# Minibinder variants against phosphatase NudJ

The target was the bacterial phosphatase NudJ.

Target sequence: MTLRPDLTVAAIVERDGHFLLVEERVGNRMVFNQPAGHVEHGEQFLEAVIRETLEETAWTFRPEALIGVYLWEQAEKQKSFLRVVYSGEVTHHHPDRPLDRGIERALWLDRDQIVARSARLRSPLVLRCIDDYLDGARHPLDVAKNVVKDGVLSPEVRARTLEHPAINRLI

Starting binder sequence: SEDREELKRRIFAKMMTDKEASEKFEKAFDKAMKEAKKKGKPVTLKAKIGEYDLAVEVDASDPLVEALKKVIDALLDKLEAEQ

Predicted starting complex, target first:
């Protein structure tokens, strides 16, 4: 039987030993998770994690590192998830923006508070990726690549755009 | 074209991951959102990428990532016009 996991992203944001989490409804249960969700058709991983963080917490997320790629299998439900986890900072809060349906709130918890809620974590990935982050896992953002086509920019286009001083200097 | 879309993705990724660039854009976005909320209608977001001054229309409901995509499209339109 071939695995067909749900492709998801998640964000780790830490401030002063506290992590940004969401309290969300899954079925009849309220659980805690990182800001997370499915990658949509045509969406880059970085776009997805920025979008999901905004939708679920009202924070603008700036990714800084890839923490890891995790496969989690729910054997009892024949479901699996492949999760690409980034860490970074939040740079702007939109307090008047409503959160996605099913999100009760965004909150900041330290590790002890998260462990105290172990029975209500969405998955074992919640603590696992935080611990990898705390152990210093940090990979370049471009390790997880969205490969859409063999469309290699021509040398002329590259010279006019990617090597253009206005683009190169700021970006 | 496919080249344009790949370039947009690369510029988007750079703008969202470079701390100085993202903070500058977020300040411009925040200013535009405050103005749009105050006026109750679309406003112009002004942003600078390199030596290019860019202006796009946004409203209070636009997320930052969509406003940024508009600014990147405006940049690419200017670069193409310089051909």
């Amino acid at each position: 039987m071939t695995l067909r996991p749900d492709l998801t992203v998640a964000a780790i944001v830490e401030r002063d030993g506290h992590f940004l989490l969401v309290e969300e409804r899954v079925g009849n249960r309220m659980v805690f998770n990182q800001p997370a969700g499915h990658v949509e058709h045509g969406e880059q991983f970085l776009e997805a994690v920025i979008r999901e963080t905004l939708e679920e917490t009202a924070w603008t997320f700036r990714p800084e590192a890839l923490i890891g790629v995790y496969l989690w299998e729910q054997a009892e439900k024949q479901k699996s998830f492949l999760r690409v986890v980034y860490s970074g900072e939040v740079t702007h809060h939109h307090p008047d923006r409503p959160l996605d349906r099913g999100i009760e709130r965004a909150l900041w918890l330290d590790r002890d508070q998260i462990v105290a809620r172990s029975a209500r974590l969405r998955s074992p990935l919640v603590l696992r990726c935080i611990d990898d982050y705390l152990d210093g896992a940090r990979h370049p953002l471009d390790v997880a690549k969205n490969v859409v086509k063999d469309g290699v920019l021509s040398p002329e286009v590259r010279a006019r755009t990617l090597e253009h001083p206005a683009i190169n200097r700021l970006i | 074209s496919e080249d344009r879309e790949e370039l947009k993705r690369r510029i988007f990724a750079k703008m969202m991951t470079d701390k100085e660039a993202s903070e500058k854009f977020e300040k411009a976005f925040d200013k535009a959102m405050k103005e749009a909320k105050k006026k109750g209608k679309p406003v112009t977001l002004k942003a600078k990428i390199g030596e290019y001054d860019l202006a796009v229309e946004v409203d209070a409901s636009d997320p930052l990532v969509e406003a940024l995509k508009k600014v990147i499209d405006a940049l690419l339109d200017k670069l193409e016009a310089e051909q």

All structures and binding effects described here were computed, not measured.

## Mutant 1

The binder received R10→E, D18→N, F29→Y and K69→E. R10 had touched target L162 near the similarly charged R158, D18 had grazed target L170, F29 had contacted target H94, and K69 had formed a salt bridge with target E47.

Predicted affinity stayed about level, and the parent sequence was kept. E10 retained target L162, N18 hydrogen-bonded to the backbone of target L170, and Y29 made only faint contact. E69 now faced a like charge in target E47, so gains and losses may have cancelled.

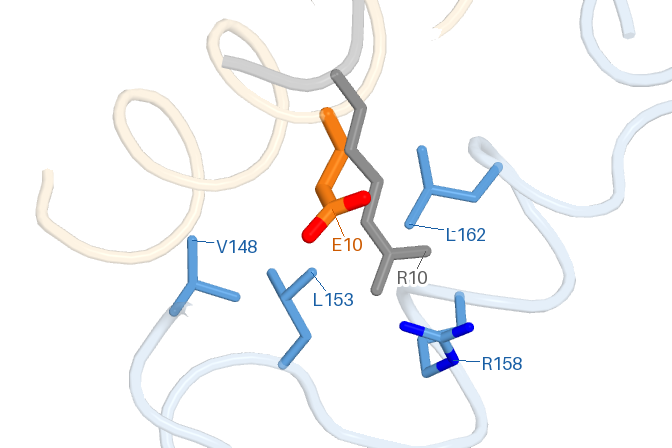
R10→E near target R158 and L162, with the old side chain gray, the new one orange and target residues blue. These views use one predicted model apiece and draw its polar contacts as dashes; the description keeps to bonds found in a majority of the models.

## Mutant 2

R9→M, K48→M and E51→M replaced charged residues with methionine. R9, in helix 1, had rested against target Q44 and V148, loop residue E51 had paired with target R169, and K48 had no steady partner.

The calculation strongly disfavored the set, which was dropped. No reliable binding arrangement emerged. Losing the R9 contacts or the E51 salt bridge could have contributed.

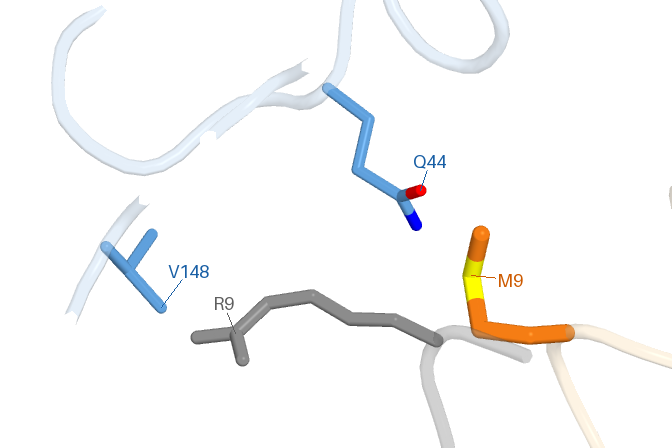
R9→M beside target Q44 and V148, with the mutant overlaid on the parent pose.

## Mutant 3

The mutations were M16→D, T17→I, K19→Y and L64→N. On the target, M16 had contacted I50, T17 had met L141, K19 had brushed R62, and L64 had lain against T60.

These changes were expected to hurt binding greatly and were not kept. The binder could not be placed with confidence. One plausible cause was the cost of setting a charged aspartate against hydrophobic target I50.

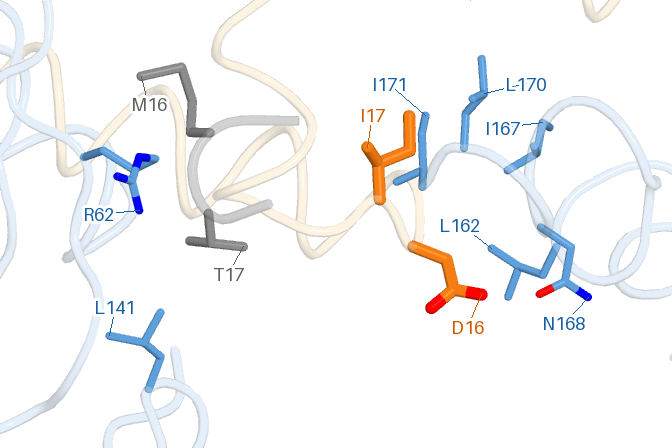
M16→D and T17→I overlaid on the parent pose, with target residues including L141, L170 and I171.

## Mutant 4

D18→N and F29→Y were combined with the loop mutations D59→P and P63→D. D18 had skimmed target L170, F29 had touched target H94, D59 had no stable contact, and P63 had just reached target L54 and R97.

The calculation was essentially indifferent, leaving the parent sequence in place. D63 settled against target L54 and formed a salt bridge with R97, while Y29 kept target H94. The new charge pair may have barely repaid the cost of shedding water.

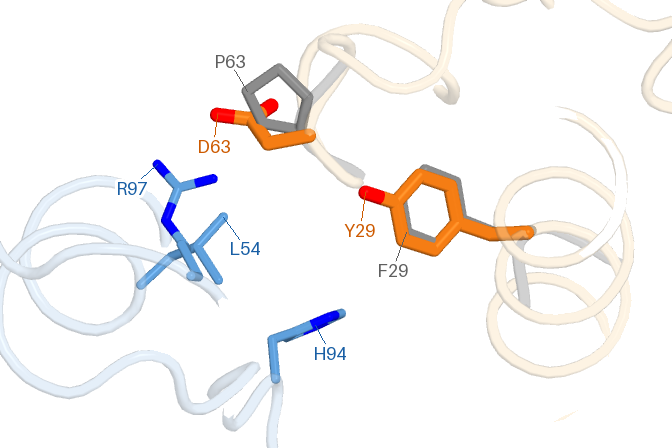
P63→D and F29→Y with target L54, H94 and R97.

## Mutant 5

This mutant carried D18→N, E23→K, F29→Y and L79→W. In helix 3, L79 had contacted target H164 and I167, with a backbone hydrogen bond to R160. D18 had grazed target L170, F29 had met target H94, and E23 had lacked a steady partner.

Predicted affinity increased greatly, and this became the parent sequence. W79 spread across target R160, T161, H164 and I167. K23 touched target R62 despite their like charges, and binder D3 gained hydrogen bonds to target S154. N18 and Y29 made little contact and had already appeared in neutral mutants. The broad tryptophan ring was therefore a likely contributor, although it was not tested alone.

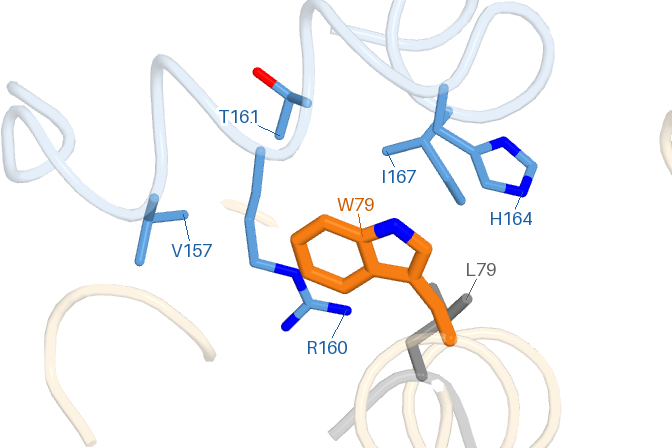
L79→W among target V157, R160, T161, H164 and I167.

## Mutant 6

D3→I, W79→R and E82→Y altered both ends of the binder. D3 had hydrogen-bonded to target S154, W79 had covered the target patch from R160 to I167, and E82 had brushed target H164.

The combination was heavily disfavored by the calculation and set aside. In a shifted pose, I3 touched target V157 and R160, R79 scarcely reached target H164, and Y82 had no steady contact. Losing both the hydrogen bonds and the aromatic packing probably mattered.

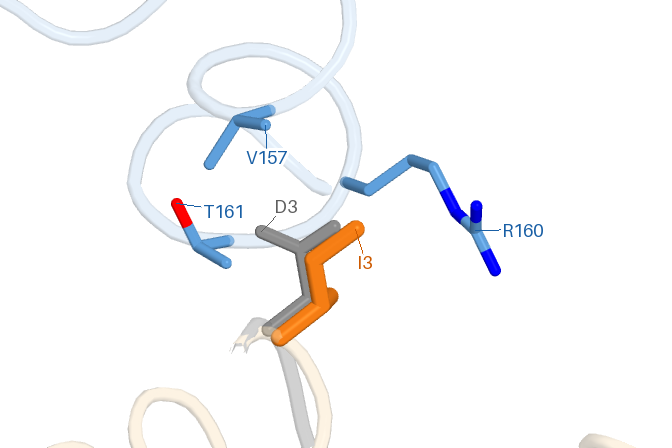
D3→I near target V157, R160 and T161, with the old binder overlaid on the new pose.

## Mutant 7

Next came F12→K, D30→E, A74→Q and W79→L. F12 had leaned on target E47, D30 had grazed target H92, and W79 had spanned target R160, T161, H164 and I167. A74 had no regular partner.

Predicted affinity decreased sharply, so the parent sequence stood. The model gave no dependable complex. Removing large aromatic side chains from two separate contact areas offered a possible explanation.

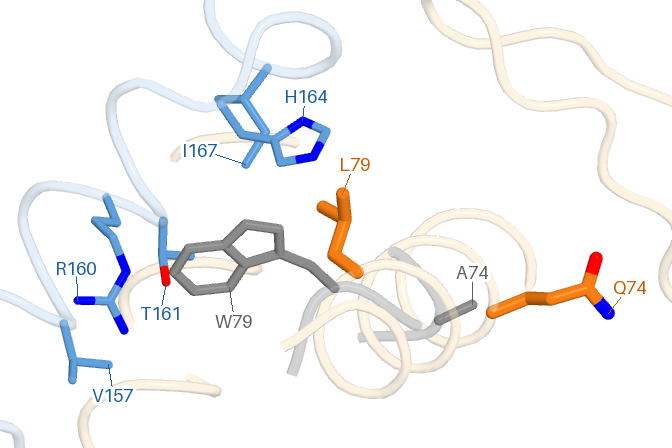
W79→L and A74→Q with target residues including R160, H164 and I167.

## Mutant 8

The binder took D3→E, R10→E and W79→L. D3 had bonded to target S154, and W79 had covered the patch around target H164. R10 had hydrogen-bonded to the backbone of target G151 and touched L153 and I171.

The mutations were expected to hurt and were discarded. The binder shifted, with E3 contacting target L153 and V157 and E10 forming a salt bridge with target R158. L79 reached only target H164 and I167. The added salt bridge apparently did not offset the lost hydrogen bonds and smaller side chain at 79.

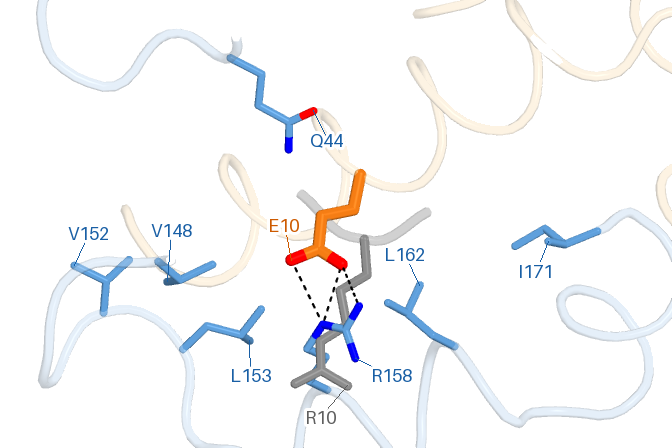
R10→E with target residues including L153, R158 and L162.

## Mutant 9

D3→K, R9→M, M16→V and L64→M were made together. Their original partners on the target were S154 and V157 for D3, Q44 and V148 for R9, I50 for M16, and T60 for L64.

A large decrease in predicted affinity ruled out the set. Without a trustworthy pose, contacts could not explain it. R9→M had also appeared in mutant 2, which cast suspicion on it without isolating it.

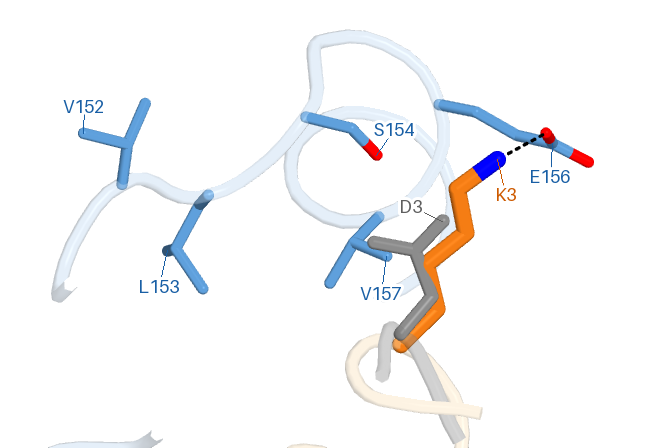
D3→K near target S154, E156 and V157.

## Mutant 10

This set comprised R10→W, T17→F and K69→D. R10 had bonded to the backbone of target G151, T17 had touched target L141, and K69 had paired with target E47.

The calculation disfavored it by a wide margin, and nothing was carried forward. The binder's position was left uncertain. Two bulky rings may have crowded the face of helix 1, while D69 could have repelled target E47, although mutant 1 had tolerated an acid there.

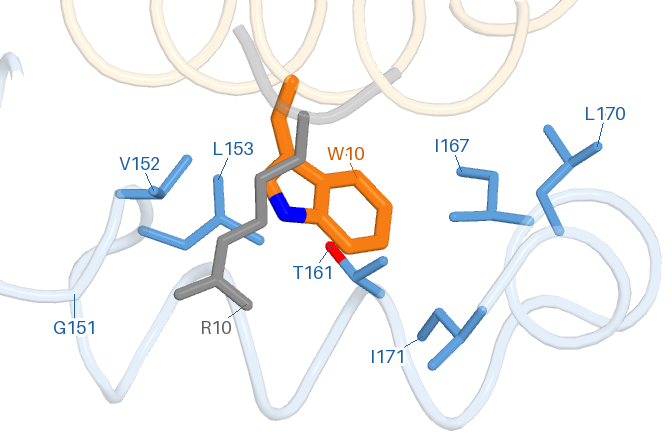
R10→W with target residues including G151, L153 and I171.

## Mutant 11

D3→E, A13→V and K14→L all lay in helix 1. D3 had hydrogen-bonded to target S154 and touched V157, A13 had barely reached target Q44, and K14 had rested on target L170.

The trio was expected to help and entered the parent sequence. In a shifted pose, E3 kept the bonds to target S154 while contacting L153 and V157. V13 met target L46, and L14 met target I171. Better hydrophobic matching was a reasonable explanation, though no single mutation could be credited.

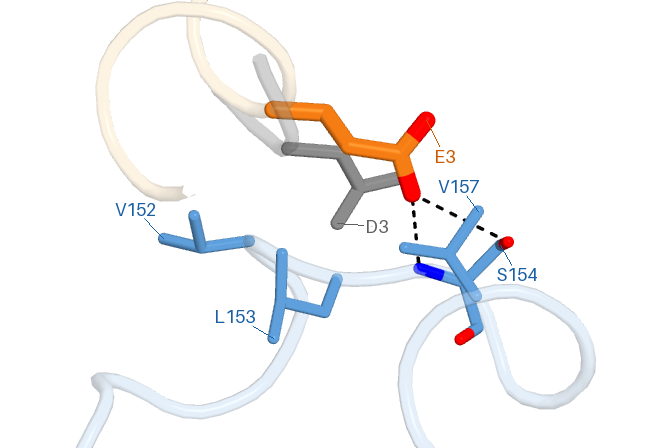
D3→E beside target L153, S154 and V157, with the old binder overlaid on the new pose.

## Mutant 12

The mutations were E3→D, L7→I, L14→F and L64→K. E3 had bonded to target S154, L7 had touched target T161, L14 had met target I171, and L64 had contacted target T60 and H92.

Predicted affinity decreased steeply, and the parent sequence was retained. D3 lacked the bonds to target S154, I7 kept target T161, F14 moved to target L170, and K64 added a hydrogen bond to target T91. Binder E2 lost its salt bridge with target K149. Since aspartate had bonded to S154 earlier, poorer seating of helix 1 seemed likelier than side-chain length alone.

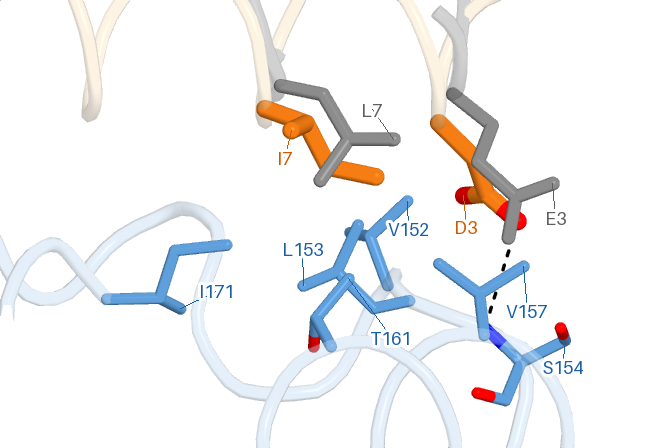
E3→D and L7→I with target residues including S154, V157 and T161.

## Mutant 13

M15→F accompanied E26→T and D30→N. M15 had no steady contact. In helix 2, E26 had lain against target T91 and H92, and D30 had both touched and hydrogen-bonded to H92.

The mutant was disfavored by the calculation and not adopted. F15 gained target L170, but T26 only grazed target T91, and N30 kept just the hydrogen bond. Looser packing along helix 2 may have outweighed the new contact.

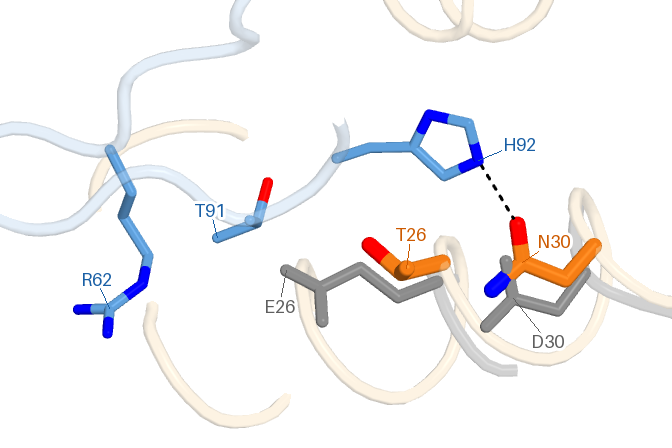
E26→T and D30→N with target R62, T91 and H92.

## Mutant 14

The binder received L7→K, K23→L, I49→P and L75→E. L7 had contacted target T161, and K23 had sat near target R62. I49 had rested against target L170, which L75 had also brushed.

These were expected to hurt substantially and were dropped. The pose moved, and E75 formed a salt bridge with target R169, but K7 barely reached target H164, and L23 and P49 had no steady partners. Proline may have distorted strand 1, and charges replacing leucines may have disturbed hydrophobic packing.

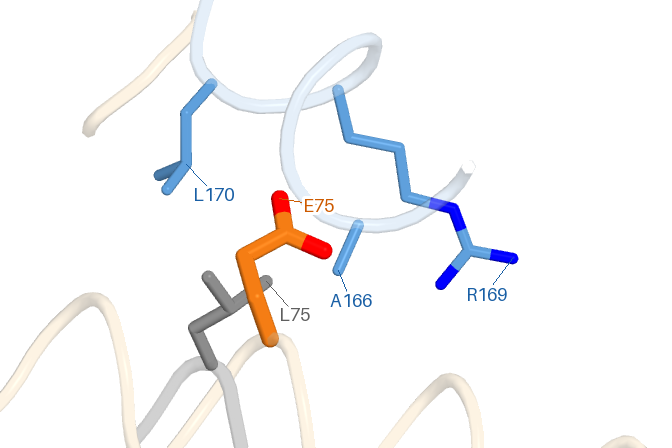
L75→E beside target A166, R169 and L170.

## Mutant 15

F12→I, S22→P, Y29→D and L75→P involved all three helices. F12 had touched target I50, and Y29 had lain against target H92 and H94. S22 and L75 had skimmed target R62 and L170, respectively.

The calculation strongly disfavored the mutant, leaving the parent sequence unchanged. No convincing complex was obtained. Prolines interrupt helical hydrogen bonding, so damage to the fold was plausible, alongside the loss of aromatic contacts.

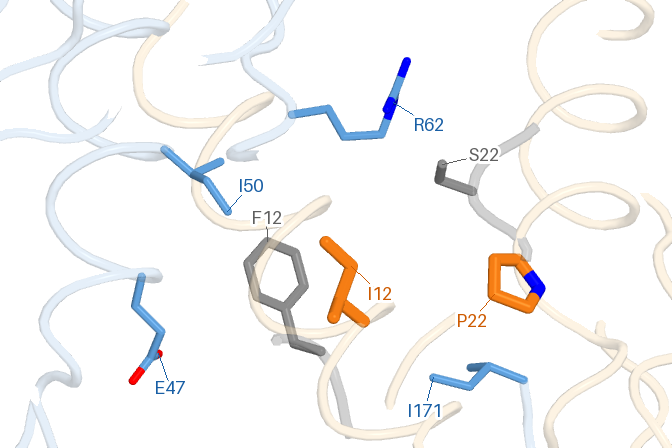
F12→I and S22→P overlaid on the parent pose, with target E47, I50, R62 and I171.

## Mutant 16

E6→M, R10→M and L64→R were combined. E6 had contacted target V148, V152 and L153, R10 had bonded to the backbone of target N146, and L64 had touched target T60 and H92.

Predicted affinity decreased, and the mutations were not kept. M6 preserved its neighbors, but M10 lost the hydrogen bond. R64 kept target T60 while bringing positive charge near target R62. Either the lost bond or the repulsion could have been responsible.

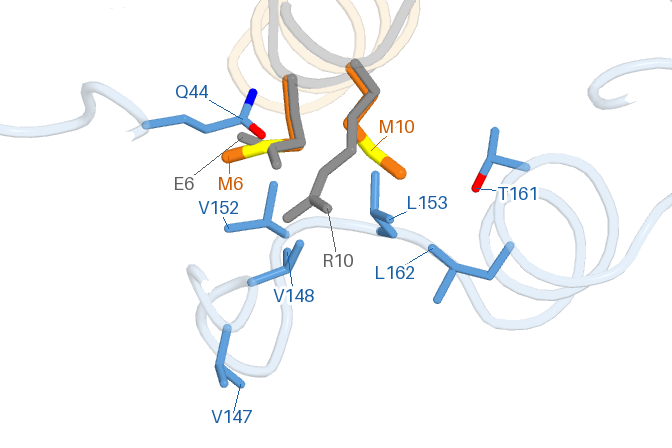
E6→M and R10→M with target residues including Q44, V148, V152 and L153.

## The resulting binder and what NudJ favors

Mutant 11 ranked best overall, with predicted binding far better than that of the start. It carried D3→E, A13→V, K14→L, D18→N, E23→K, F29→Y and L79→W.

Final binder sequence: SEEREELKRRIFVLMMTNKEASKKFEKAYDKAMKEAKKKGKPVTLKAKIGEYDLAVEVDASDPLVEALKKVIDALLDKWEAEQ

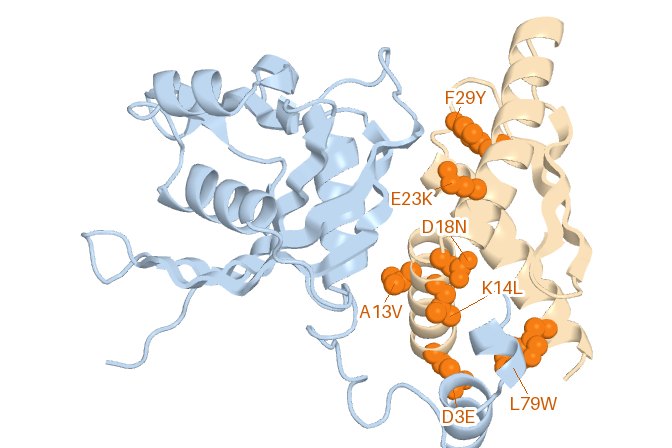
The final complex, with the target pale blue, the binder pale orange and side chains that differ from the start as orange spheres.

The predictions favored a helix 1 with polar anchors followed by a largely hydrophobic face. Acidic binder residues 2 and 3 engaged target K149 and S154. Arginines 9 and 10 bonded to the target backbone at G42 and N146, and R9 also paired with target E47. Further along, F12 and M16 covered target I50, V13 met target L46, L14 met target I171, and T17 touched target L141.

Elsewhere, the preferred binder had a large aromatic residue at 79 against target R160, leucine at 64 against target T60 and H92, and E26, Y29 and D30 along target T91, H92 and H94.

The calculation disfavored sets that removed R9 or W79, put charges at binder positions 7, 12, 16 or 64, or placed proline within helices or strands. New salt bridges did not ensure a predicted gain. Because every mutant combined several mutations, these preferences for individual positions remained inferences.